# Editing a minibinder against an AAA+ ATPase domain-containing protein

A phenylalanine sits just after a proline on one helix of the target, an AAA+ ATPase domain-containing protein. With an isoleucine on a neighboring helix, it forms part of a nonpolar patch bordered by arginines and a glutamate. A 69-residue minibinder was modelled against this site.

Target sequence: MPTRILLEGRPGAGKTTALRRLAALLPARAATGFTTEEIRQSGNRVGFALETLAGRRDVLAHVDLPGPPRVGKYGVDLGVMERLALPSLRPAAAEEATGRLVLIDELGRMELACTAFREAVITLFAADIDVVATVHAHRDPFTDALKRRADIEVVHLTPANRDGLPGQLAARLRGPRTHGRPPSHS

Starting binder: RRRRGRRRRRRRRRRRRRWLEEFSSARNAEEIVALYRRFTEGADAAFLASLDDEEMAQFYELLFAALAR

Computed backbone of the complex, before any changes:
């Protein structure tokens, strides 16, 4: 059965760092997906950059982008979601989908402004794919519904556990899964 | 008068029943995504924006429950 984890934390809890550390601990899984990070100018947050695990990077949101859509003071570039984020969530081939690991930072308001991204997330959480995604602790109808699924585990990232949690998650995710079979020691 | 509250509750109940019937008839994730698109695109491009918070929470709850079966 696939591992499905929502890593929940407050702003500044280290969600992006934890997900990048998790990816670095699992090189044999060849994880795909993306992370986001703040763009700061003179100490002020002016936007967000998206970077795929394959190393492609572009500006996802910025105060100088026009939109639509806009989230708060930021215009969102849906083209970045379509060109970089969405391809990073899809397996290369259908026969390679099983046992894949997808890492998403973040299921956030800017990313979810892209309808195709919401569709991709719906599809991922129905597939035989391991998924670890970051979420905010605040209320959001889409992510709240995910958090209530019995097959999804919510893990709370806190200052007390953030240094150890990536290693614990990596240990759970190492090696191939067996589909409904217990592991064999033969 | 409490007519506004009764009309809102009746609308929510009708919407929930419709969504439940549609999502329960879907056989796989592709059909659920297709239903999602029909509820959110086409002639009703503002569909999700027209939902109040309770309706939106119910919509996604039913959608994700259908995916889990």
């Amino acid at each position: 059965m696939p591992t499905r984890i929502l890593l929940e934390g407050r702003p500044g809890a280290g969600k992006t760092t934890a997900l990048r550390r998790l990816a670095a601990l699992l090189p044999a899984r060849a994880a795909t997906g993306f992370t986001t990070e703040e763009i700061r100018q003179s100490g002020n947050r002016v936007g967000f950059a998206l970077e795929t695990l394959a190393g492609r990077r572009d500006v996802l949101a910025h105060v100088d982008l026009p939109g639509p859509p806009r989230v708060g003071k930021y215009g969102v570039d849906l083209g970045v979601m379509e060109r970089l984020a969405l391809p990073s969530l899809r397996p290369a081939a259908a026969e390679e989908a099983t046992g894949r690991l997808v890492l998403i930072d973040e299921l956030g308001r800017m990313e979810l402004a892209c309808t195709a991204f919401r569709e991709a997330v719906i599809t991922l959480f129905a597939a035989d794919i391991d998924v670890v995604a970051t979420v905010h602790a605040h209320r959001d109808p889409f992510t709240d519904a995910l958090k209530r699924r019995a097959d999804i585990e919510v893990v709370h990232l806190t200052p007390a556990n953030r240094d150890g949690l990536p290693g614990q998650l990596a240990a759970r995710l190492r090696g191939p899964r067996t589909h409904g079979r217990p592991p064999s020691h033969s | 008068r409490r007519r506004r509250g009764r009309r809102r509750r009746r609308r929510r109940r009708r919407r929930r029943r419709r969504w439940l019937e549609e999502f329960s008839s879907a056989r796989n994730a592709e059909e659920i995504v297709a239903l999602y698109r029909r509820f959110t695109e086409g002639a009703d491009a503002a569909f999700l924006a027209s939902l109040d918070d309770e309706e939106m929470a119910q919509f996604y709850e039913l959608l994700f429950a259908a995916l889990a079966r």

Every structure and outcome here reflects a computed picture of the interface, and none was measured at the bench.

Binder helix 2 initially lay against target R118, E119 and I122, while helix 4 covered I122, P141, F142 and nearby residues. Binder R37 and E61 formed salt bridges with target E119 and R148, respectively. Throughout, residues numbered below 70 belong to the binder and those above 100 to the target. Each mutant was built from, and compared with, the best design so far, called the reference.

## F64V and A68W

Both edits lay in helix 4. Binder F64 rested against target I122, F142, A145, L146 and R149, while A68 only grazed R149 and D151. The mutant was one to drop, with far weaker predicted binding. It could not be placed reliably on the target, and this pair alone could not show which edit was responsible.

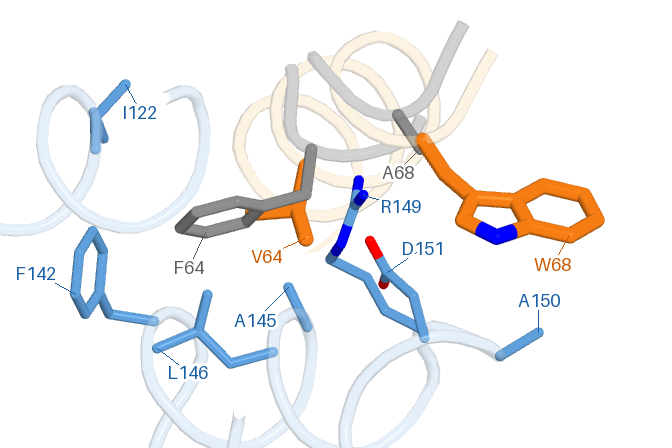
F64V and A68W near target I122, F142, L146, R149 and D151, with old side chains in gray, new ones in orange and target residues in blue. These views use one predicted model apiece and draw its polar contacts as dashes; the description keeps to bonds found in a majority of the models.

## F64V

Here valine replaced binder F64, the ring in the middle of the nonpolar patch, and A68 was left alone. With this edit introduced, predicted binding weakened greatly. Again no dependable pose emerged, so F64V was sufficient for a large loss. Valine probably reached too little of the patch, and its branching close to the backbone also suits helices poorly.

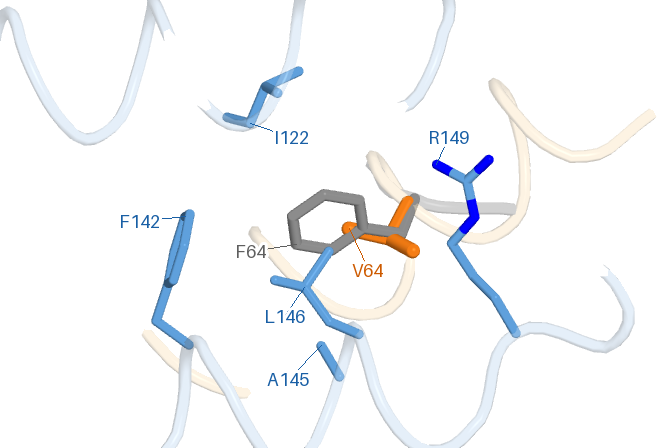
F64V beside target I122, F142, A145, L146 and R149.

## M56F and A57M

Earlier in helix 4, binder M56 lay against target P141, and A57 brushed P141 and R148. The mutant's modelled interaction lost strength against the reference. Its position on the target was uncertain. Two larger side chains may have crowded the proline, though their effects could not be separated.

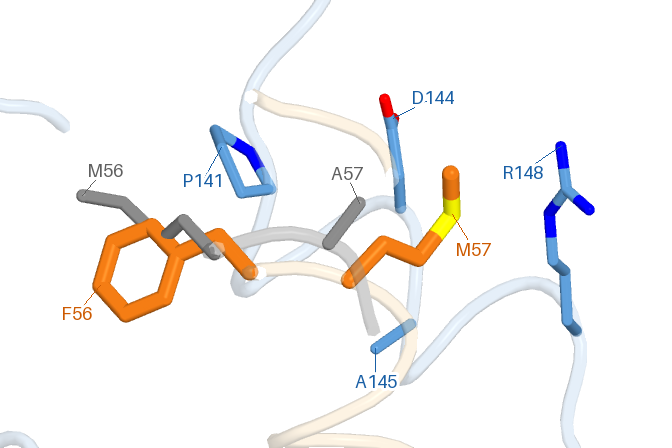
M56F and A57M near target P141, D144, A145 and R148.

## R16L

Binder R16, in the arginine-rich helix 1, had no lasting contact with the target. The mutant was predicted to engage the target more strongly than the reference did, and it became the new reference.

L16 made no consistent contact either. Elsewhere, binder T40 met target T115, E41 no longer sat near the like-charged E119, and L67 lost touch with A126. The effect was presumably indirect, perhaps through reduced repulsion among the binder's arginines.

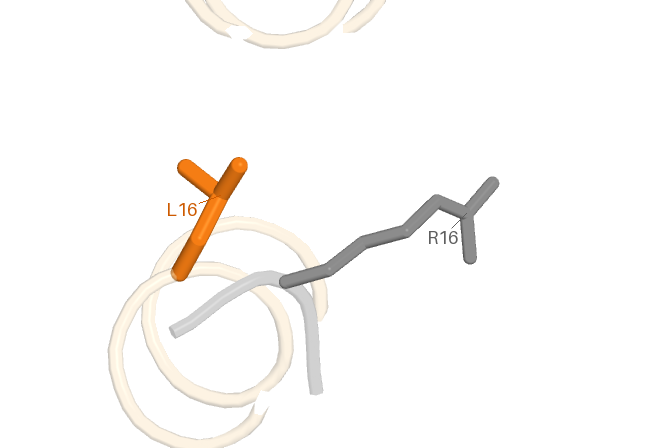
R16L, with the old binder laid onto the new pose and no target residue close enough to draw.

## V33Y and F64Y

Binder V33, in helix 2, lightly touched target E119, I122 and T123, while F64 still covered the nonpolar patch. The mutant's predicted binding fell far short of the reference. No trustworthy pose was found. Added bulk at 33 or a poorly accommodated hydroxyl at 64 could each have contributed.

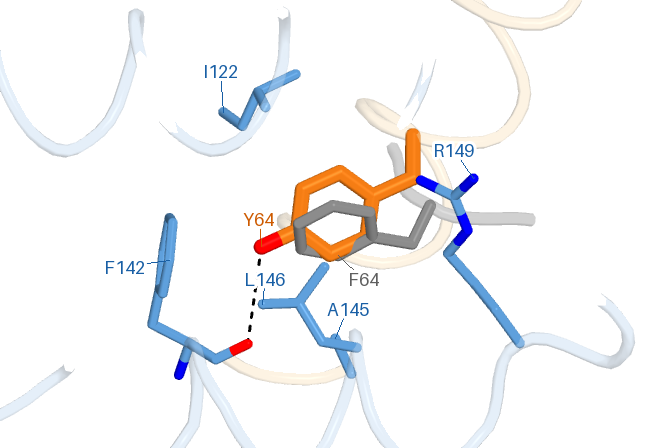
F64Y beside target I122, F142, A145, L146 and R149.

## Y36H and Y60M

Both binder tyrosines hydrogen-bonded to target R118. Y36, in helix 2, also lay against R118, E119 and I122, and Y60, in helix 4, against P141 and F142. This mutant was set aside, as it was predicted to bind far worse. It had no well-defined placement. Giving up both broad rings probably removed too much contact surface, but neither edit was tested alone.

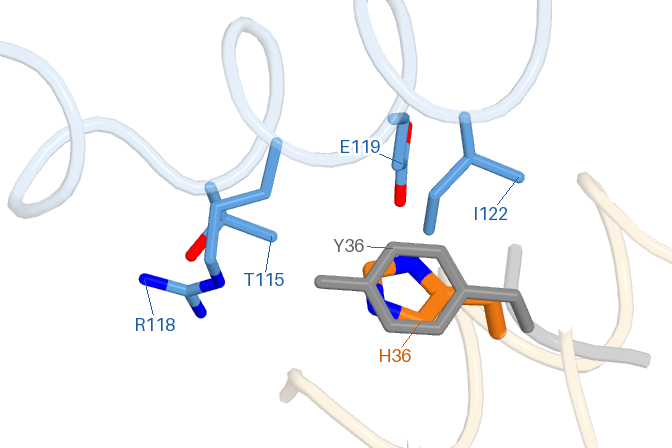
Y36H near target T115, R118, E119 and I122.

## T40N

Binder T40, in helix 2, rested against target T115. When asparagine was introduced, predicted binding improved, and the edit was carried forward. N40 kept the T115 contact and added a hydrogen bond to target R118. An amide oxygen is a good acceptor for arginine, which may explain the gain at this polar edge.

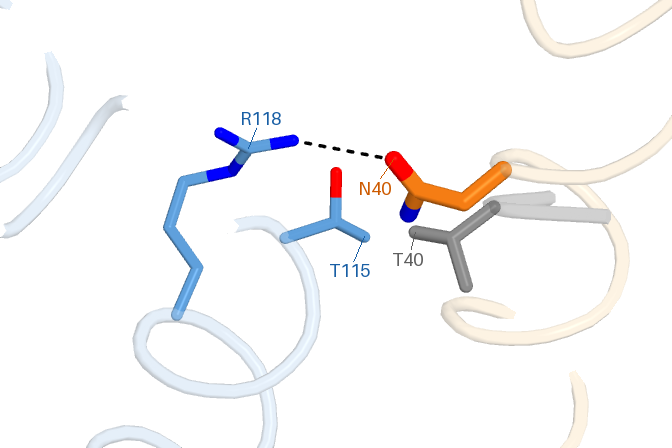
T40N beside target T115 and R118.

## M56Q and F64M

Binder M56 touched target P141, and F64 spanned I122, F142, A145, L146 and R149. The mutant's computed interaction gained strength over the reference, so both edits were kept.

Q56 still touched P141, and M64 retained the phenylalanine's partners except I122. Binder Y36 and N40 lost their hydrogen bonds to R118, so those bonds were apparently dispensable. Flexible methionine may have molded to the patch, and glutamine may have suited a partly exposed position, but the credit could not be divided.

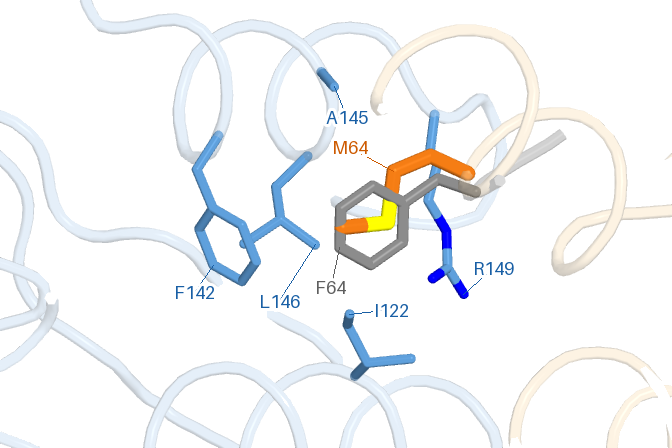
F64M beside target I122, F142, A145, L146 and R149.

## V33F

Binder V33 now made only glancing contact with target I122 and T123. The phenylalanine mutant was predicted to engage the target far less strongly than the reference did.

F33 lay against E119 and T123. Binder N40 regained its bond to R118, D53 met P141 and E61 met A145, but Y36 lost its packing with R118 and Y60 its hydrogen bond to that arginine. The bulky ring may have nudged the binder into a poorer fit.

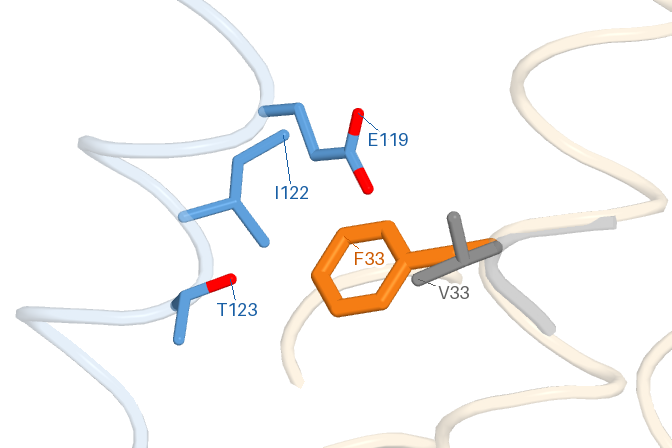
V33F near target E119, I122 and T123, with the old binder laid onto the new pose.

## V33F and N40Q

These edits replaced binder V33, which skimmed target I122 and T123, and N40, which touched T115. In the prediction, the mutant underperformed the reference by a wide margin.

F33 contacted E119, and Q40 traded T115 for a hydrogen bond to R118. Binder Y36 bonded to R118 but lost its packing there and on I122, while Y60 lost its R118 bond. Even a new salt bridge from binder E54 to target R148 did not offset the loss, which V33F could account for by itself.

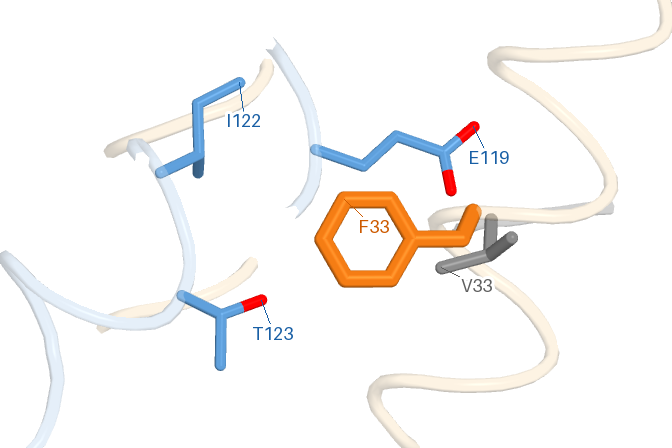
V33F near target E119, I122 and T123, with the old binder overlaid on the new pose.

## N40Q and A57V

Binder N40 lay against target T115, and A57 just reached P141. The mutant was another to discard, with far poorer predicted binding. Yet Q40 kept T115 and hydrogen-bonded to R118, V57 pressed on P141 and R148, and binder M64 reached I122. These added contacts did not explain the result.

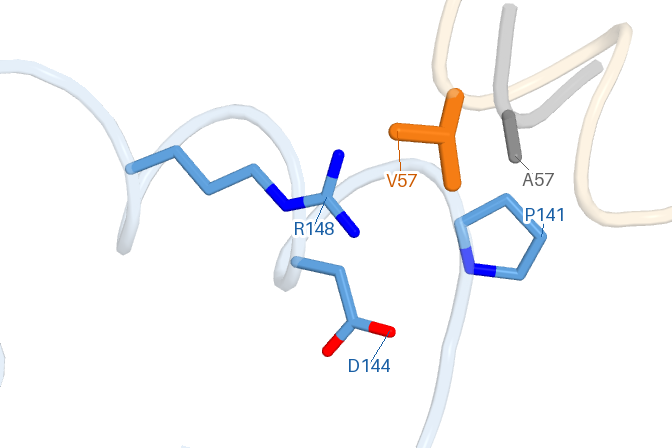
A57V near target P141, D144 and R148.

## A57V

This time binder A57, with its light touch on target P141, was changed alone. Introducing valine sharply weakened predicted binding.

V57 sat against P141, as did binder D53, and E61 settled against A145 and R148, while Y36 lost its packing with R118. Valine's branched side chain may have disturbed helix 4 or altered how it sat. This edit was enough to account for the previous loss, leaving the effect of N40Q unknown.

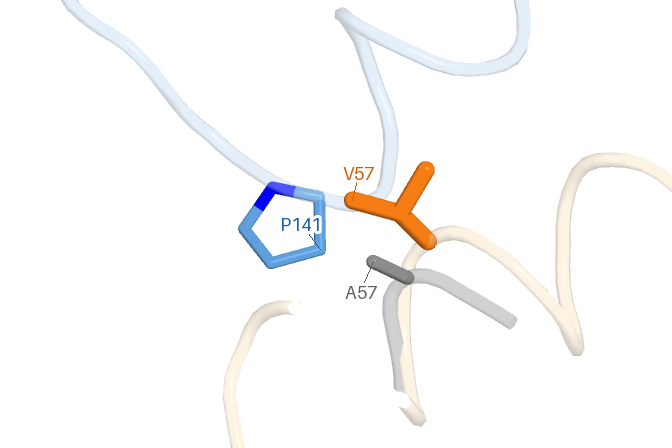
A57V beside target P141.

## M64Y

Binder M64 contacted target F142, A145, L146 and R149. The tyrosine mutant's modelled interaction lost much of the reference's strength. Y64 reached I122 and kept the other partners except F142. Since phenylalanine had been accommodated here earlier, the likely difficulty was the hydroxyl, which adds length and polarity over a largely nonpolar surface.

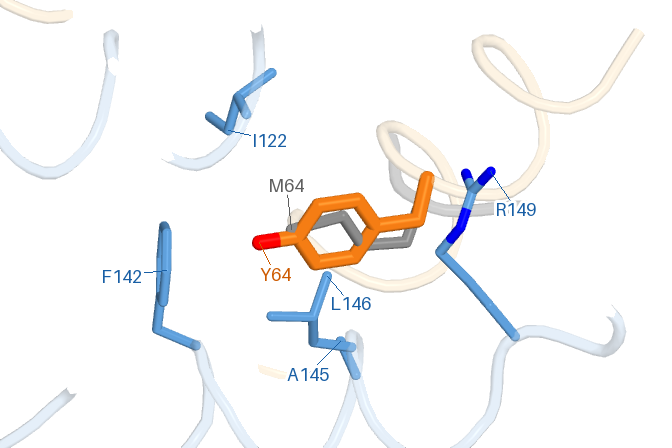
M64Y beside target I122, F142, A145, L146 and R149.

## A57V and L67V

In helix 4, binder A57 grazed target P141 and L67 rested on I122. The mutant was computed to engage the target much less strongly than the reference did. V57 contacted P141, A145 and R148, and V67 kept I122. Binder Y36 again lost its packing with R118, though it gained a hydrogen bond there. Because A57V alone had caused a large loss, little could be learned about L67V.

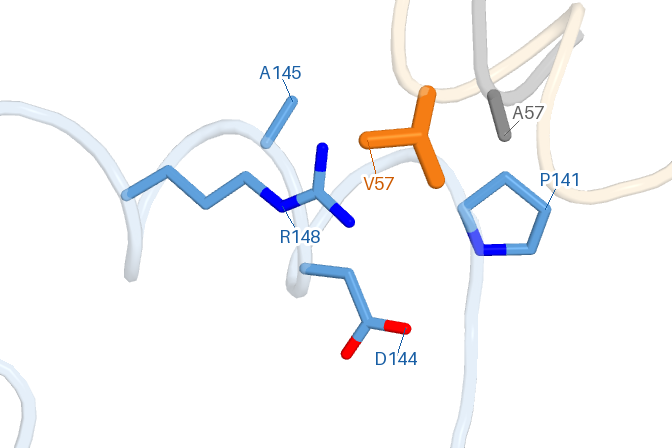
A57V near target P141, D144, A145 and R148.

## M64L

Leucine, of similar size, replaced binder M64 over target F142, A145, L146 and R149. The mutant's predicted binding lagged far behind the reference. L64 kept A145, L146 and R149 and made a backbone hydrogen bond with R149, but like tyrosine it lost F142. Its shorter, forked side chain probably could not follow the surface as methionine did, suggesting that nonpolar character alone was not enough.

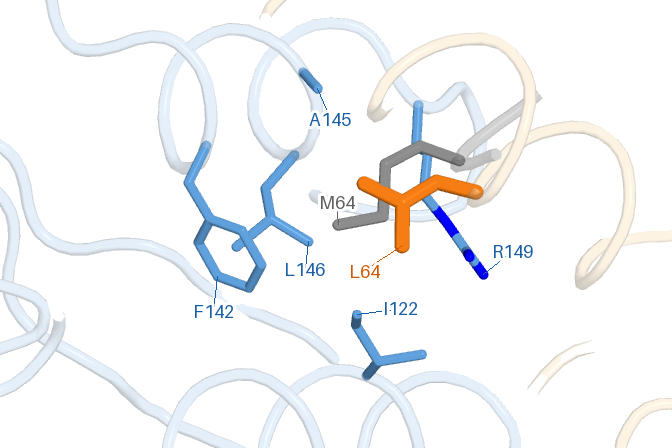
M64L beside target I122, F142, A145, L146 and R149.

## E61L

Binder E61, in helix 4, formed a salt bridge with target R148. The mutant brought neither gain nor loss in predicted binding, and the reference kept its glutamate. L61 lay against R148 instead. Exposed salt bridges often contribute little, and nonpolar contact with the arginine may have been a fair exchange.

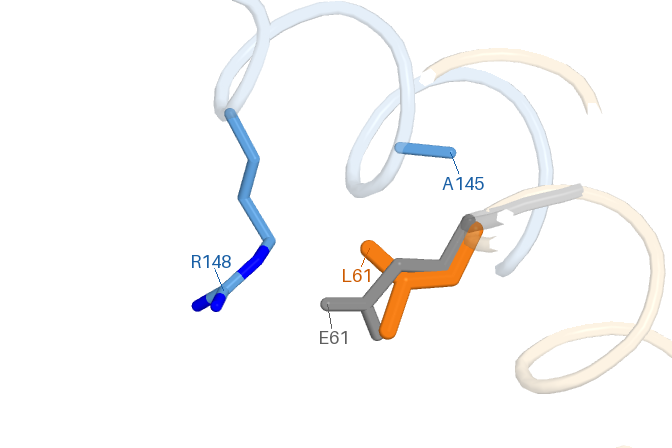
E61L beside target A145 and R148.

## Y60W and L67A

Binder Y60 hydrogen-bonded to target R118 and touched F142, while L67 rested on I122. With both edits introduced, predicted binding improved, and the mutant became the reference.

W60 lay against R118, P141 and F142, whereas A67 only skimmed I122 and A126. Binder V33 closed onto E119 and I122, and Y36 exchanged I122 for T115. The broad indole plausibly bridged the two target helices, and the smaller alanine may have let the binder settle, but neither edit was isolated.

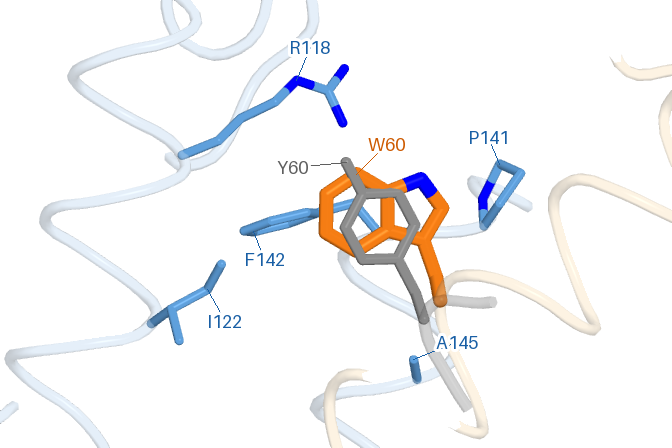
Y60W among target R118, I122, P141, F142 and A145.

## Y36F

Binder Y36 lay against target T115, R118 and E119. Without its hydroxyl, the modelled interaction lost a great deal of strength against the reference. F36 kept those partners and added I122, so the contacts offered no explanation. The hydroxyl had made no hydrogen bond to the target in this reference, although it may have suited the polar surroundings.

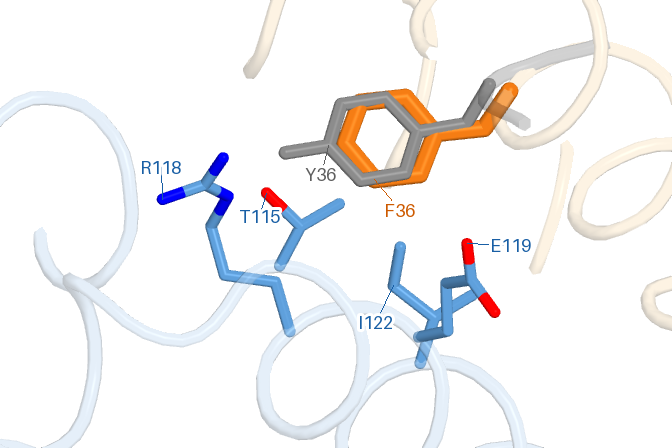
Y36F near target T115, R118, E119 and I122.

## What the target wants from a binder

The best design carried R16L, T40N, M56Q, Y60W, F64M and L67A. Its interface was modelled with confidence, and its predicted binding was far better than that of the starting binder.

Final binder: RRRRGRRRRRRRRRRLRRWLEEFSSARNAEEIVALYRRFNEGADAAFLASLDDEEQAQFWELLMAAAAR

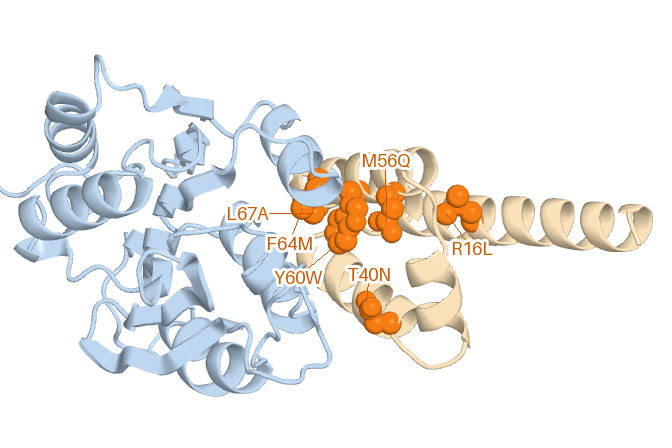
The final complex, with the target in pale blue, the binder in pale orange and side chains that differ from the start as orange spheres.

The predictions favored nonpolar side chains of the right shape on binder helix 4. Methionine at 64 covered target I122, F142, A145, L146 and R149, and tryptophan at 60 spanned R118, P141 and F142, although each arrived with a second edit. Binder L63 on I122, Q56 on P141 and A68 on R149 surrounded this core.

On helix 2, the predictions favored a compact valine at 33, tyrosine at 36 against target T115, R118 and E119, and asparagine at 40 beside T115. Binder R37 paired with E119 but was never varied, while the salt bridge from E61 to R148 appeared replaceable. Away from the interface, leucine was preferred to arginine at 16.

The substitutions to avoid, on these predictions, were valine, leucine or tyrosine at 64, phenylalanine at 33 or 36, and valine in place of the small alanine at 57. Extra contacts and hydrogen bonds often accompanied weaker predicted binding, so a close fit over the nonpolar patch seemed to matter more than additional points of contact.